User: The target is a bacterial NADPH-dependent FMN reductase.

Target sequence: MTTPRIAIIISSTRQARLGEKVAQWVLEHAATRTDLAFELVDLREVNLPFFDEVASNAWVPSTNETAQQWQKTVGSFDGYIFITAEYNHSITAALKNALDYASPEWNKKPAAAVGYGGVGGARAVEHLRGIAVELQMAPTRTAVHIGGTDFIGIWQQGVALNDLPHLLPTLNTLFDELSWWAKALKTAREQA

Starting nanobody sequence: QLQLQESGPGLVKPSETLSLTCTVSGGSISNLFALWSWIRQPPGKGLEWIGHIYYSGVPNYNPSLKNRVTISVDTSKNQFSLKLSSVTAADTAVYYCARRLTGKLDDESRGQGTLVTVSS

Predicted structure:
Amino acid sequence: MTTPRIAIIISSTRQARLGEKVAQWVLEHAATRTDLAFELVDLREVNLPFFDEVASNAWVPSTNETAQQWQKTVGSFDGYIFITAEYNHSITAALKNALDYASPEWNKKPAAAVGYGGVGGARAVEHLRGIAVELQMAPTRTAVHIGGTDFIGIWQQGVALNDLPHLLPTLNTLFDELSWWAKALKTAREQA
Amino acid sequence: QLQLQESGPGLVKPSETLSLTCTVSGGSISNLFALWSWIRQPPGKGLEWIGHIYYSGVPNYNPSLKNRVTISVDTSKNQFSLKLSSVTAADTAVYYCARRLTGKLDDESRGQGTLVTVSS
């Protein structure tokens, strides 16, 4: 069995975004792992239009080249870490749009989350779990929540995420959970 | 316009280390979303991915080569490098450096390639 490939998805697209710093921090700590291979995915660069397909691509193939490329990208991974801000009590609009543009490509793969914001993206991550279940993904129990003074520190005070070592045990637990699910589900997909 | 140029010895003796450098011009190596990659093509065979590295120093290697491969980056020189240890004749190939943008399977900028022959 080949090493599972994990996408670290940056789900905010605005110019001055914290998601890029959070993703870099996740990738740097993932470097010690040999059980998973990680790749950054930037929804700003994917640049999907607002969802306007005739039907879900589970039913009607997309004719949009950007959508087709996105579906290939999603299908190439064995699991996902969604890095999301909390926008208006939920995930970012860009992330919801990206989730809507692929349907069978998400199926039977694990989904983990790193949320950030005043309350650590807690509502965004909870909404994401429900969406992931609808798309037949396996959400991990563990999520990283960067909230409170940690969030203010990285947002307004120039604090680097590596200056917050108390976040690392949870991130390592997230990686361990993701690895177990990714291997189990990759084996199951390959035998189907 | 991004340009990549391979450099290094074209002849390497068996059991020694193959060492190549890729010089990046027309763009910065310090791009969080770039995978700075090494690819090779042995005579009469298809392209083989060797590995890649982010400018931060996070590498990924082809599992078949991982025990012999080191990829590194020098941001001050806008360069990245390949070291392949314990070479044999099977490592004779044209070696390419490349940039792939993350999350896009078909977005690759590739150098012209350099032939490296492993021979006594």

Advisor: All structures and binding outcomes here are computed predictions, not measurements.

User: What happens if the nanobody changes from N to Y at position 60 and from G to V at 103?

Advisor: The pair is predicted to be damaging. N60 in CDR2 only brushes target A37 and F38, while G103 in CDR3 hydrogen-bonds through its backbone to target E39 and T73. The variant has no reliable pose, so its contacts are unknown. Valine may crowd a spot where the backbone approaches the target, but either change could be responsible. The starting sequence remains the working design.

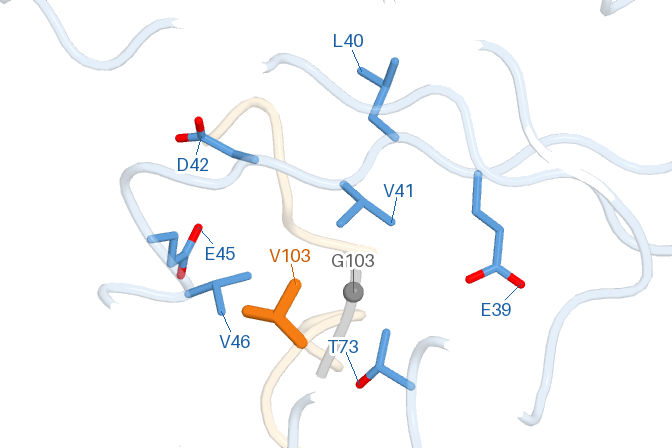
G to V at 103 near target E39, V46 and T73, with the old residue gray, the new one orange and target residues blue. Here and below, any dashes link polar atoms that lie close in one sampled model; only those that persist from model to model count as bonds in the text.

User: What about L to R at position 32 with R to W at 100?

Advisor: The predicted effect is negative. L32 in CDR1 rests against target E20, Q24 and L40. R100 in CDR3 forms a salt bridge with target E39, though it also lies near the like-charged target R5. The variant cannot be placed confidently; losing leucine's packing or that bridge might explain the decline.

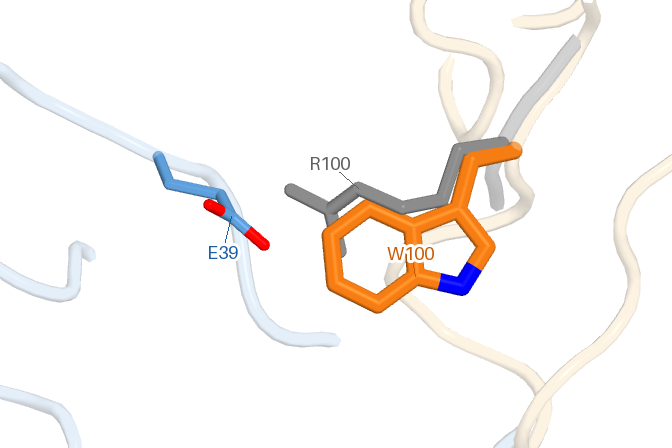
R to W at 100 beside target E39, overlaid on the earlier pose.

User: And L to K at position 32 with T to G at 102?

Advisor: This is predicted to be damaging. T102 in CDR3 sits against target E39 and L40 and hydrogen-bonds to the latter's backbone. Glycine removes that side chain and may loosen the loop, while lysine puts a charge where L32 meets the nonpolar target L40. Without a dependable pose, both explanations are inferences.

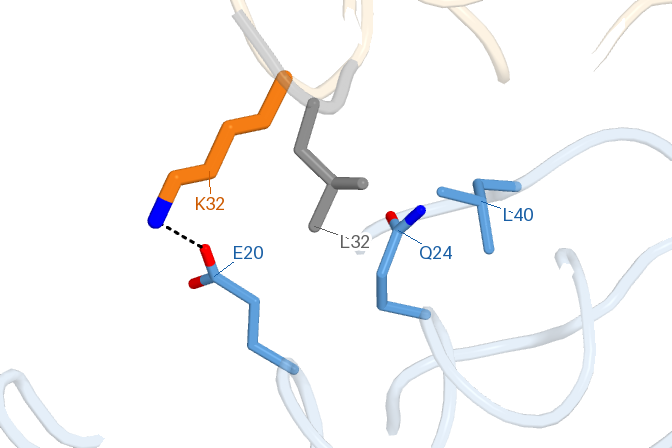
L to K at 32 among target E20, Q24 and L40.

User: How does V to I at position 58 fare with G to V at 103?

Advisor: The predicted effect is negative. V58 in CDR2 meets a hydrophobic patch on a target helix, L27 and A31, and the variant's placement is uncertain. Isoleucine is a conservative replacement, and valine at 103 recurs from the first round, so suspicion falls on losing glycine, although neither round isolates it.

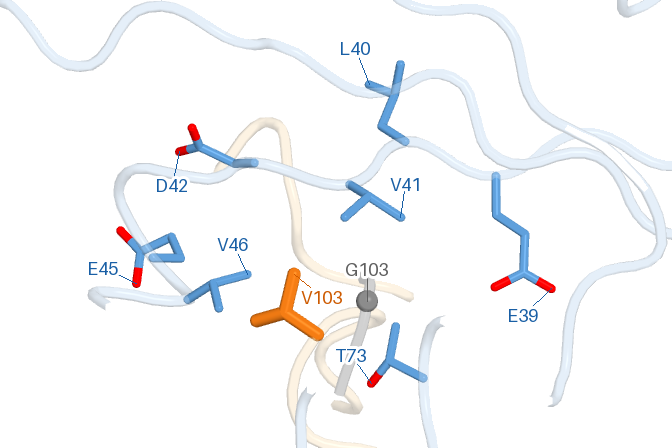
G to V at 103 with target E39, V41 and T73.

User: What of F to D at position 33 with G to N at 103?

Advisor: Together they are predicted to be damaging. F33 in CDR1 lies against target I10, E20, L40 and D42. No clear pose emerges, but aspartate would bring a negative charge toward two acidic residues, and asparagine adds bulk where glycine has no side chain.

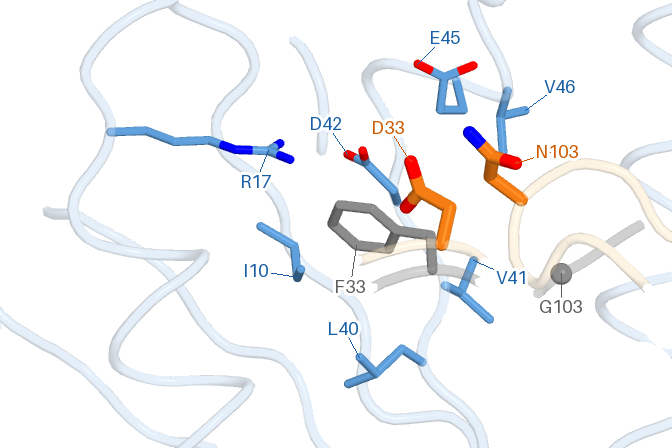
F to D at 33 and G to N at 103 near target I10, L40 and D42, overlaid on the earlier pose.

User: What follows from L to R at position 35 and D to T at 106?

Advisor: The pair is predicted to be strongly advantageous and becomes the working design. L35 in CDR1 packs against target E39, whereas R35 only grazes it. Position 106 in CDR3 makes no lasting contact before or after.

The pose shifts, however. Binder Y55 gains hydrogen bonds to target Q24 and E28, and binder Y54 gains packing against target E39 as binder T102 loses it. Binder R100 gives up its salt bridge but escapes target R5. Adding a positive charge and removing a negative one plausibly suits this acidic surface, though neither change can take the credit alone.

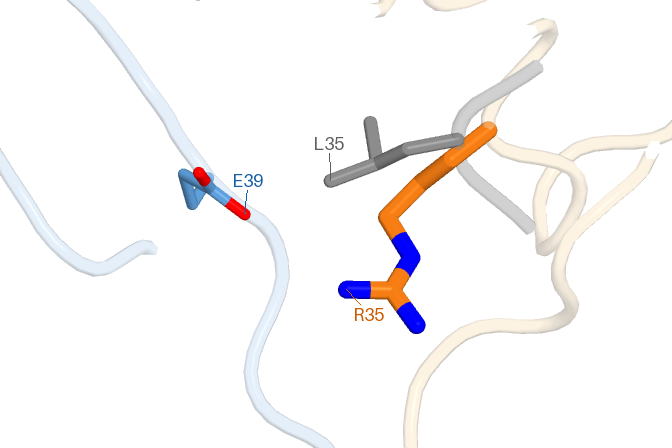
L to R at 35 beside target E39.

User: From there, what about L to R at position 32 and T to V at 102?

Advisor: The predicted effect is strongly negative. L32 still touches target E20, Q24 and L40, and T102 also leans on that leucine. The variant has no trustworthy pose. Every round placing a positive charge at 32 has fared worse, suggesting that packing matters more here than pairing with target E20, but each includes a second change.

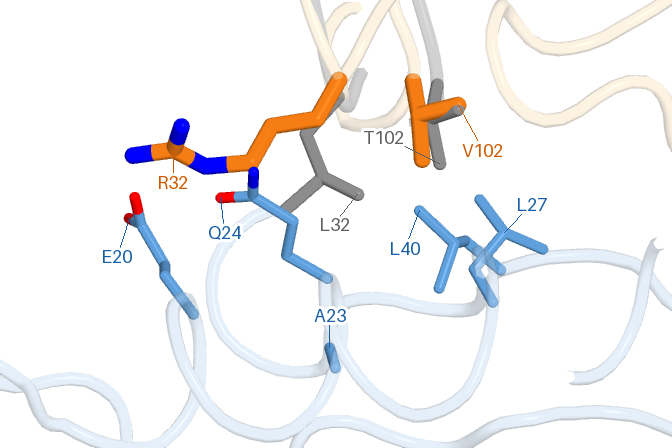
L to R at 32 and T to V at 102 near target E20, Q24 and L40, overlaid on the earlier pose.

User: And F to V at position 33 with D to G at 107?

Advisor: This is predicted to be advantageous, and both changes carry forward. F33 contacts target I10 and E20; after another shift in pose, V33 contacts target L40 and D42. Position 107 in CDR3 has no steady contact either way.

Binder R35 now packs against target E39 and forms a salt bridge with it, while binder T102 gains packing and a hydrogen bond there. In exchange, binder L32 leaves target L40, binder Y54 leaves target E39, and binder Y55 loses its bond to target Q24. The smaller valine may let the loops settle differently, or removing another acidic residue may help.

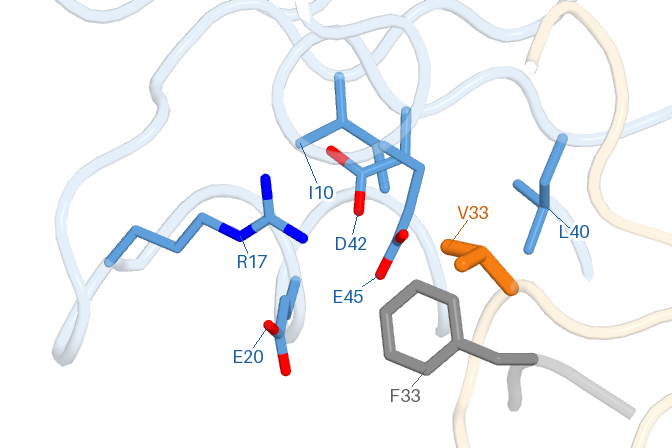
F to V at 33 among target I10, E20, L40 and D42.

User: What happens with R to G at position 35 and L to I at 105?

Advisor: They are predicted to be severely damaging. Glycine cannot keep R35's salt bridge to target E39. L105 in CDR3 rests on target E65, in a helix, where isoleucine's branching could fit differently. The lost bridge seems the likelier cause, though no reliable pose confirms it.

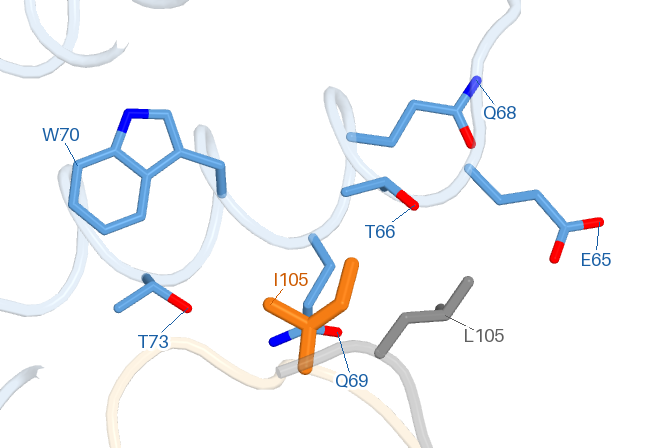
L to I at 105 near target E65 and Q69, overlaid on the earlier pose.

User: How about R to Y at position 35 with G to V at 103?

Advisor: The predicted effect is sharply negative, and the placement is unresolved. Tyrosine offers bulk but no positive charge for target E39. G103 now only skims target V46, Q69 and T73, yet its small size or flexibility may still matter to the loop.

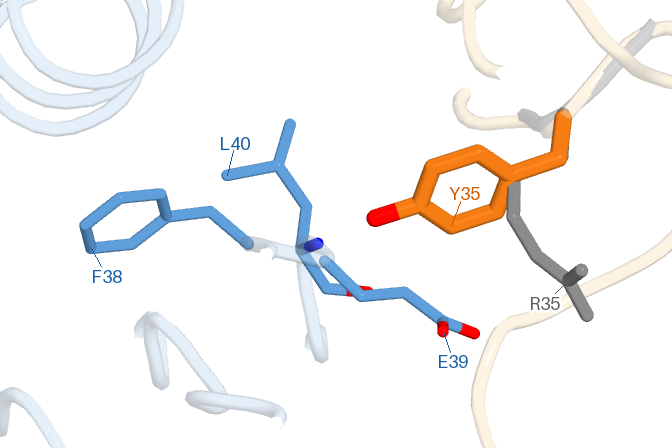
R to Y at 35 near target F38, E39 and L40, overlaid on the earlier pose.

User: What about Y to S at position 54 and K to H at 104?

Advisor: This round is predicted to be highly damaging. Y54 in CDR2 lies against target L27 and L40 and hydrogen-bonds to the latter's backbone. K104 in CDR3 holds target E45 through packing, a salt bridge and a hydrogen bond to its backbone. The new contacts are uncertain, but serine lacks tyrosine's reach, and histidine is shorter than lysine and mostly neutral.

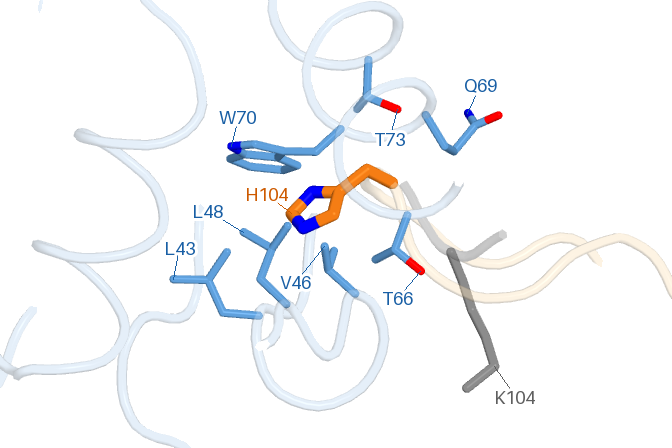
K to H at 104 near target V46, T66 and Q69, overlaid on the earlier pose.

User: And K to L at position 104 with L to T at 105?

Advisor: The predicted effect is strongly negative. L104 only brushes target E45, V46 and Q69, without lysine's salt bridge or hydrogen bond. T105 trades leucine's packing against target E65 for glancing contact with it and target Q69. Binder L32 regains target L40, apparently too little to offset the CDR3 losses.

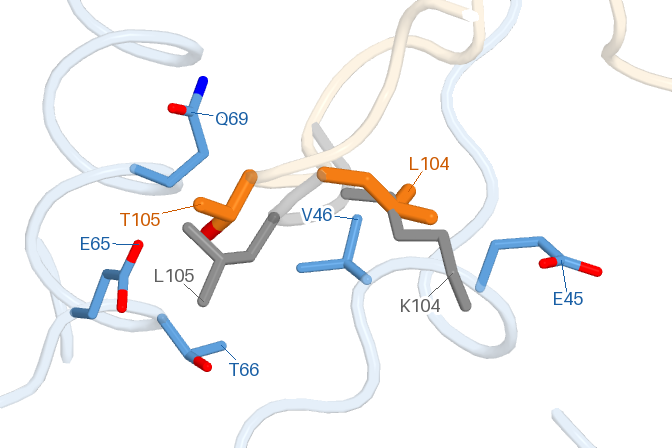
K to L at 104 and L to T at 105 near target E45, E65 and Q69.

User: What of N to E at position 60 with T to E at 102?

Advisor: The pair is predicted to be very damaging. N60 hardly reaches target F38, but T102 hydrogen-bonds to target E39 and nestles against it and target V41 and F77. Although the variant cannot be placed reliably, glutamate at 102 could crowd this spot and repel target E39.

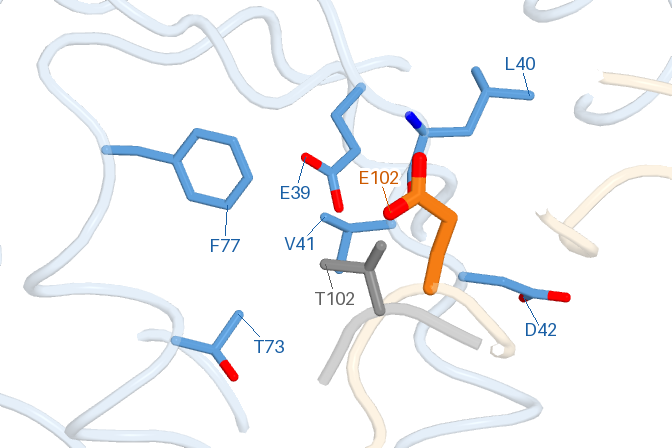
T to E at 102 near target E39, V41 and F77, overlaid on the earlier pose.

User: How do S to R at position 56 and L to I at 105 fare?

Advisor: Their predicted effect is strongly negative, with no dependable pose. S56 in CDR2 lightly touches target Q24 and L27, and L105 meets target E65. Arginine may be too bulky, but these contacts do not explain so large a drop.

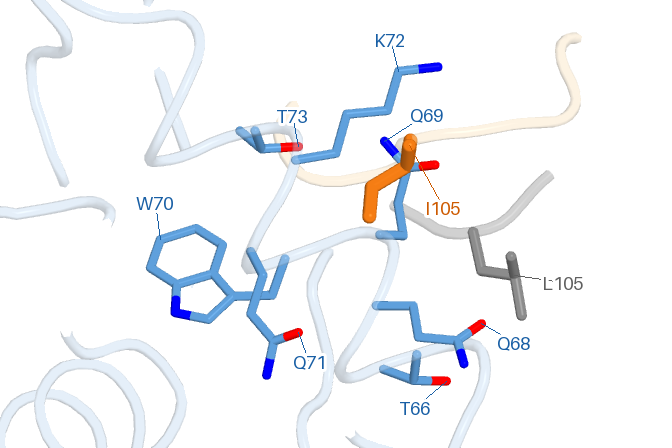
L to I at 105 near target Q69, K72 and T73, overlaid on the earlier pose.

User: What about L to W at position 32 and S to L at 56?

Advisor: These are predicted to be severely damaging. Both positions face a target helix, with L32 against target E20 and Q24, and S56 near target Q24 and L27. Enlarging both might push the nanobody away, though the resulting pose is uncertain.

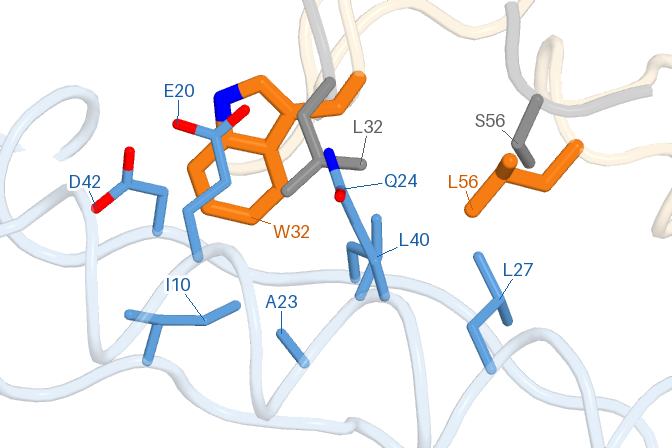
L to W at 32 and S to L at 56 near target E20, Q24 and L27.

User: And R to D at position 35 with V to I at 58?

Advisor: The predicted effect is heavily negative. Aspartate replaces the salt-bridge partner of target E39 with a like charge. That probably matters more than enlarging V58 against target L27 and A31, but there is no clear pose to inspect.

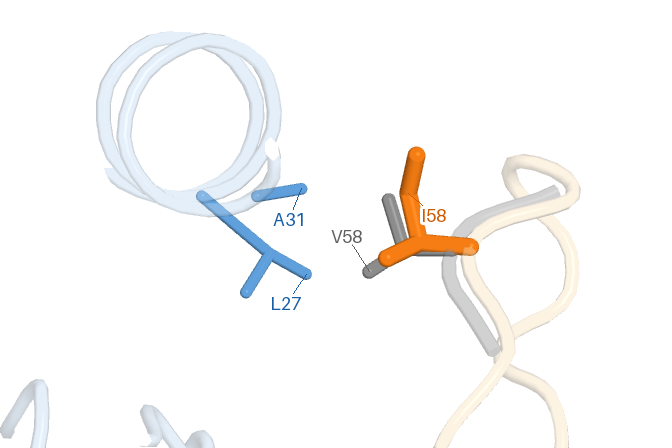
V to I at 58 beside target L27 and A31, overlaid on the earlier pose.

User: What happens with V to F at position 33 and R to Y at 35?

Advisor: This is predicted to be highly damaging, and the variant's placement is unclear. V33 sits against target L40 and D42, and R35 pairs with target E39. Phenylalanine fits at 33 in earlier designs, whereas every round replacing R35 fares far worse, so losing arginine is the stronger suspect.

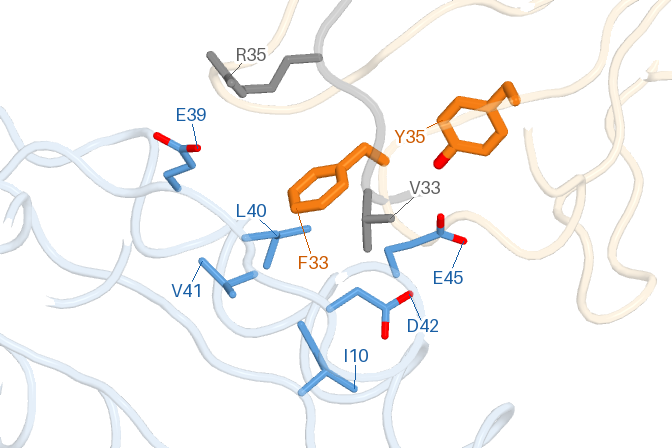
V to F at 33 and R to Y at 35 near target E39, L40 and D42.

User: Which design is best overall?

Advisor: It is the working design from round eight, carrying F to V at 33, L to R at 35, D to T at 106 and D to G at 107. Together these are predicted to be strongly advantageous over the start, with moderate confidence in the modelled interface.

Final sequence: QLQLQESGPGLVKPSETLSLTCTVSGGSISNLVARWSWIRQPPGKGLEWIGHIYYSGVPNYNPSLKNRVTISVDTSKNQFSLKLSSVTAADTAVYYCARRLTGKLTGESRGQGTLVTVSS

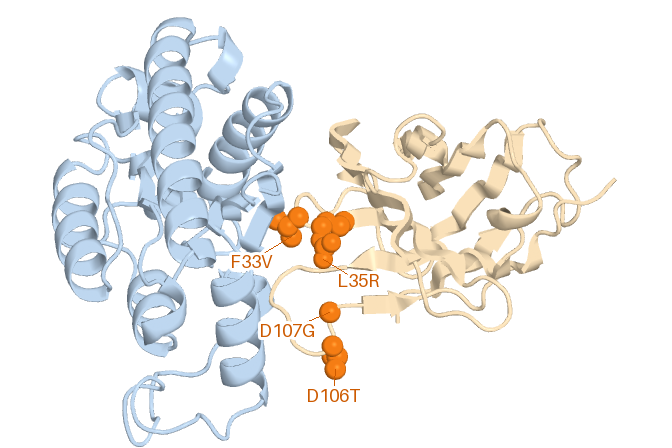
The whole final complex, with the target pale blue, the binder pale orange and side chains that differ from the start as orange spheres.

User: What does this target want from a binder?

Advisor: The predictions favor well-placed positive charges: binder R35 for target E39 and binder K104 for target E45. They also favor a small hydrogen-bonding side chain at 102, tyrosine at 54 spanning target L27 and L40, and modest hydrophobic side chains at 32, 33, 58 and 105. Neutral residues at 106 and 107 accompany the gains without steady contact.

They disfavor acidic residues at 33, 35 or 102, positive charge at 32, and extra bulk at 32, 56 or 103. Because the changes all come in pairs, each single-position preference remains an inference.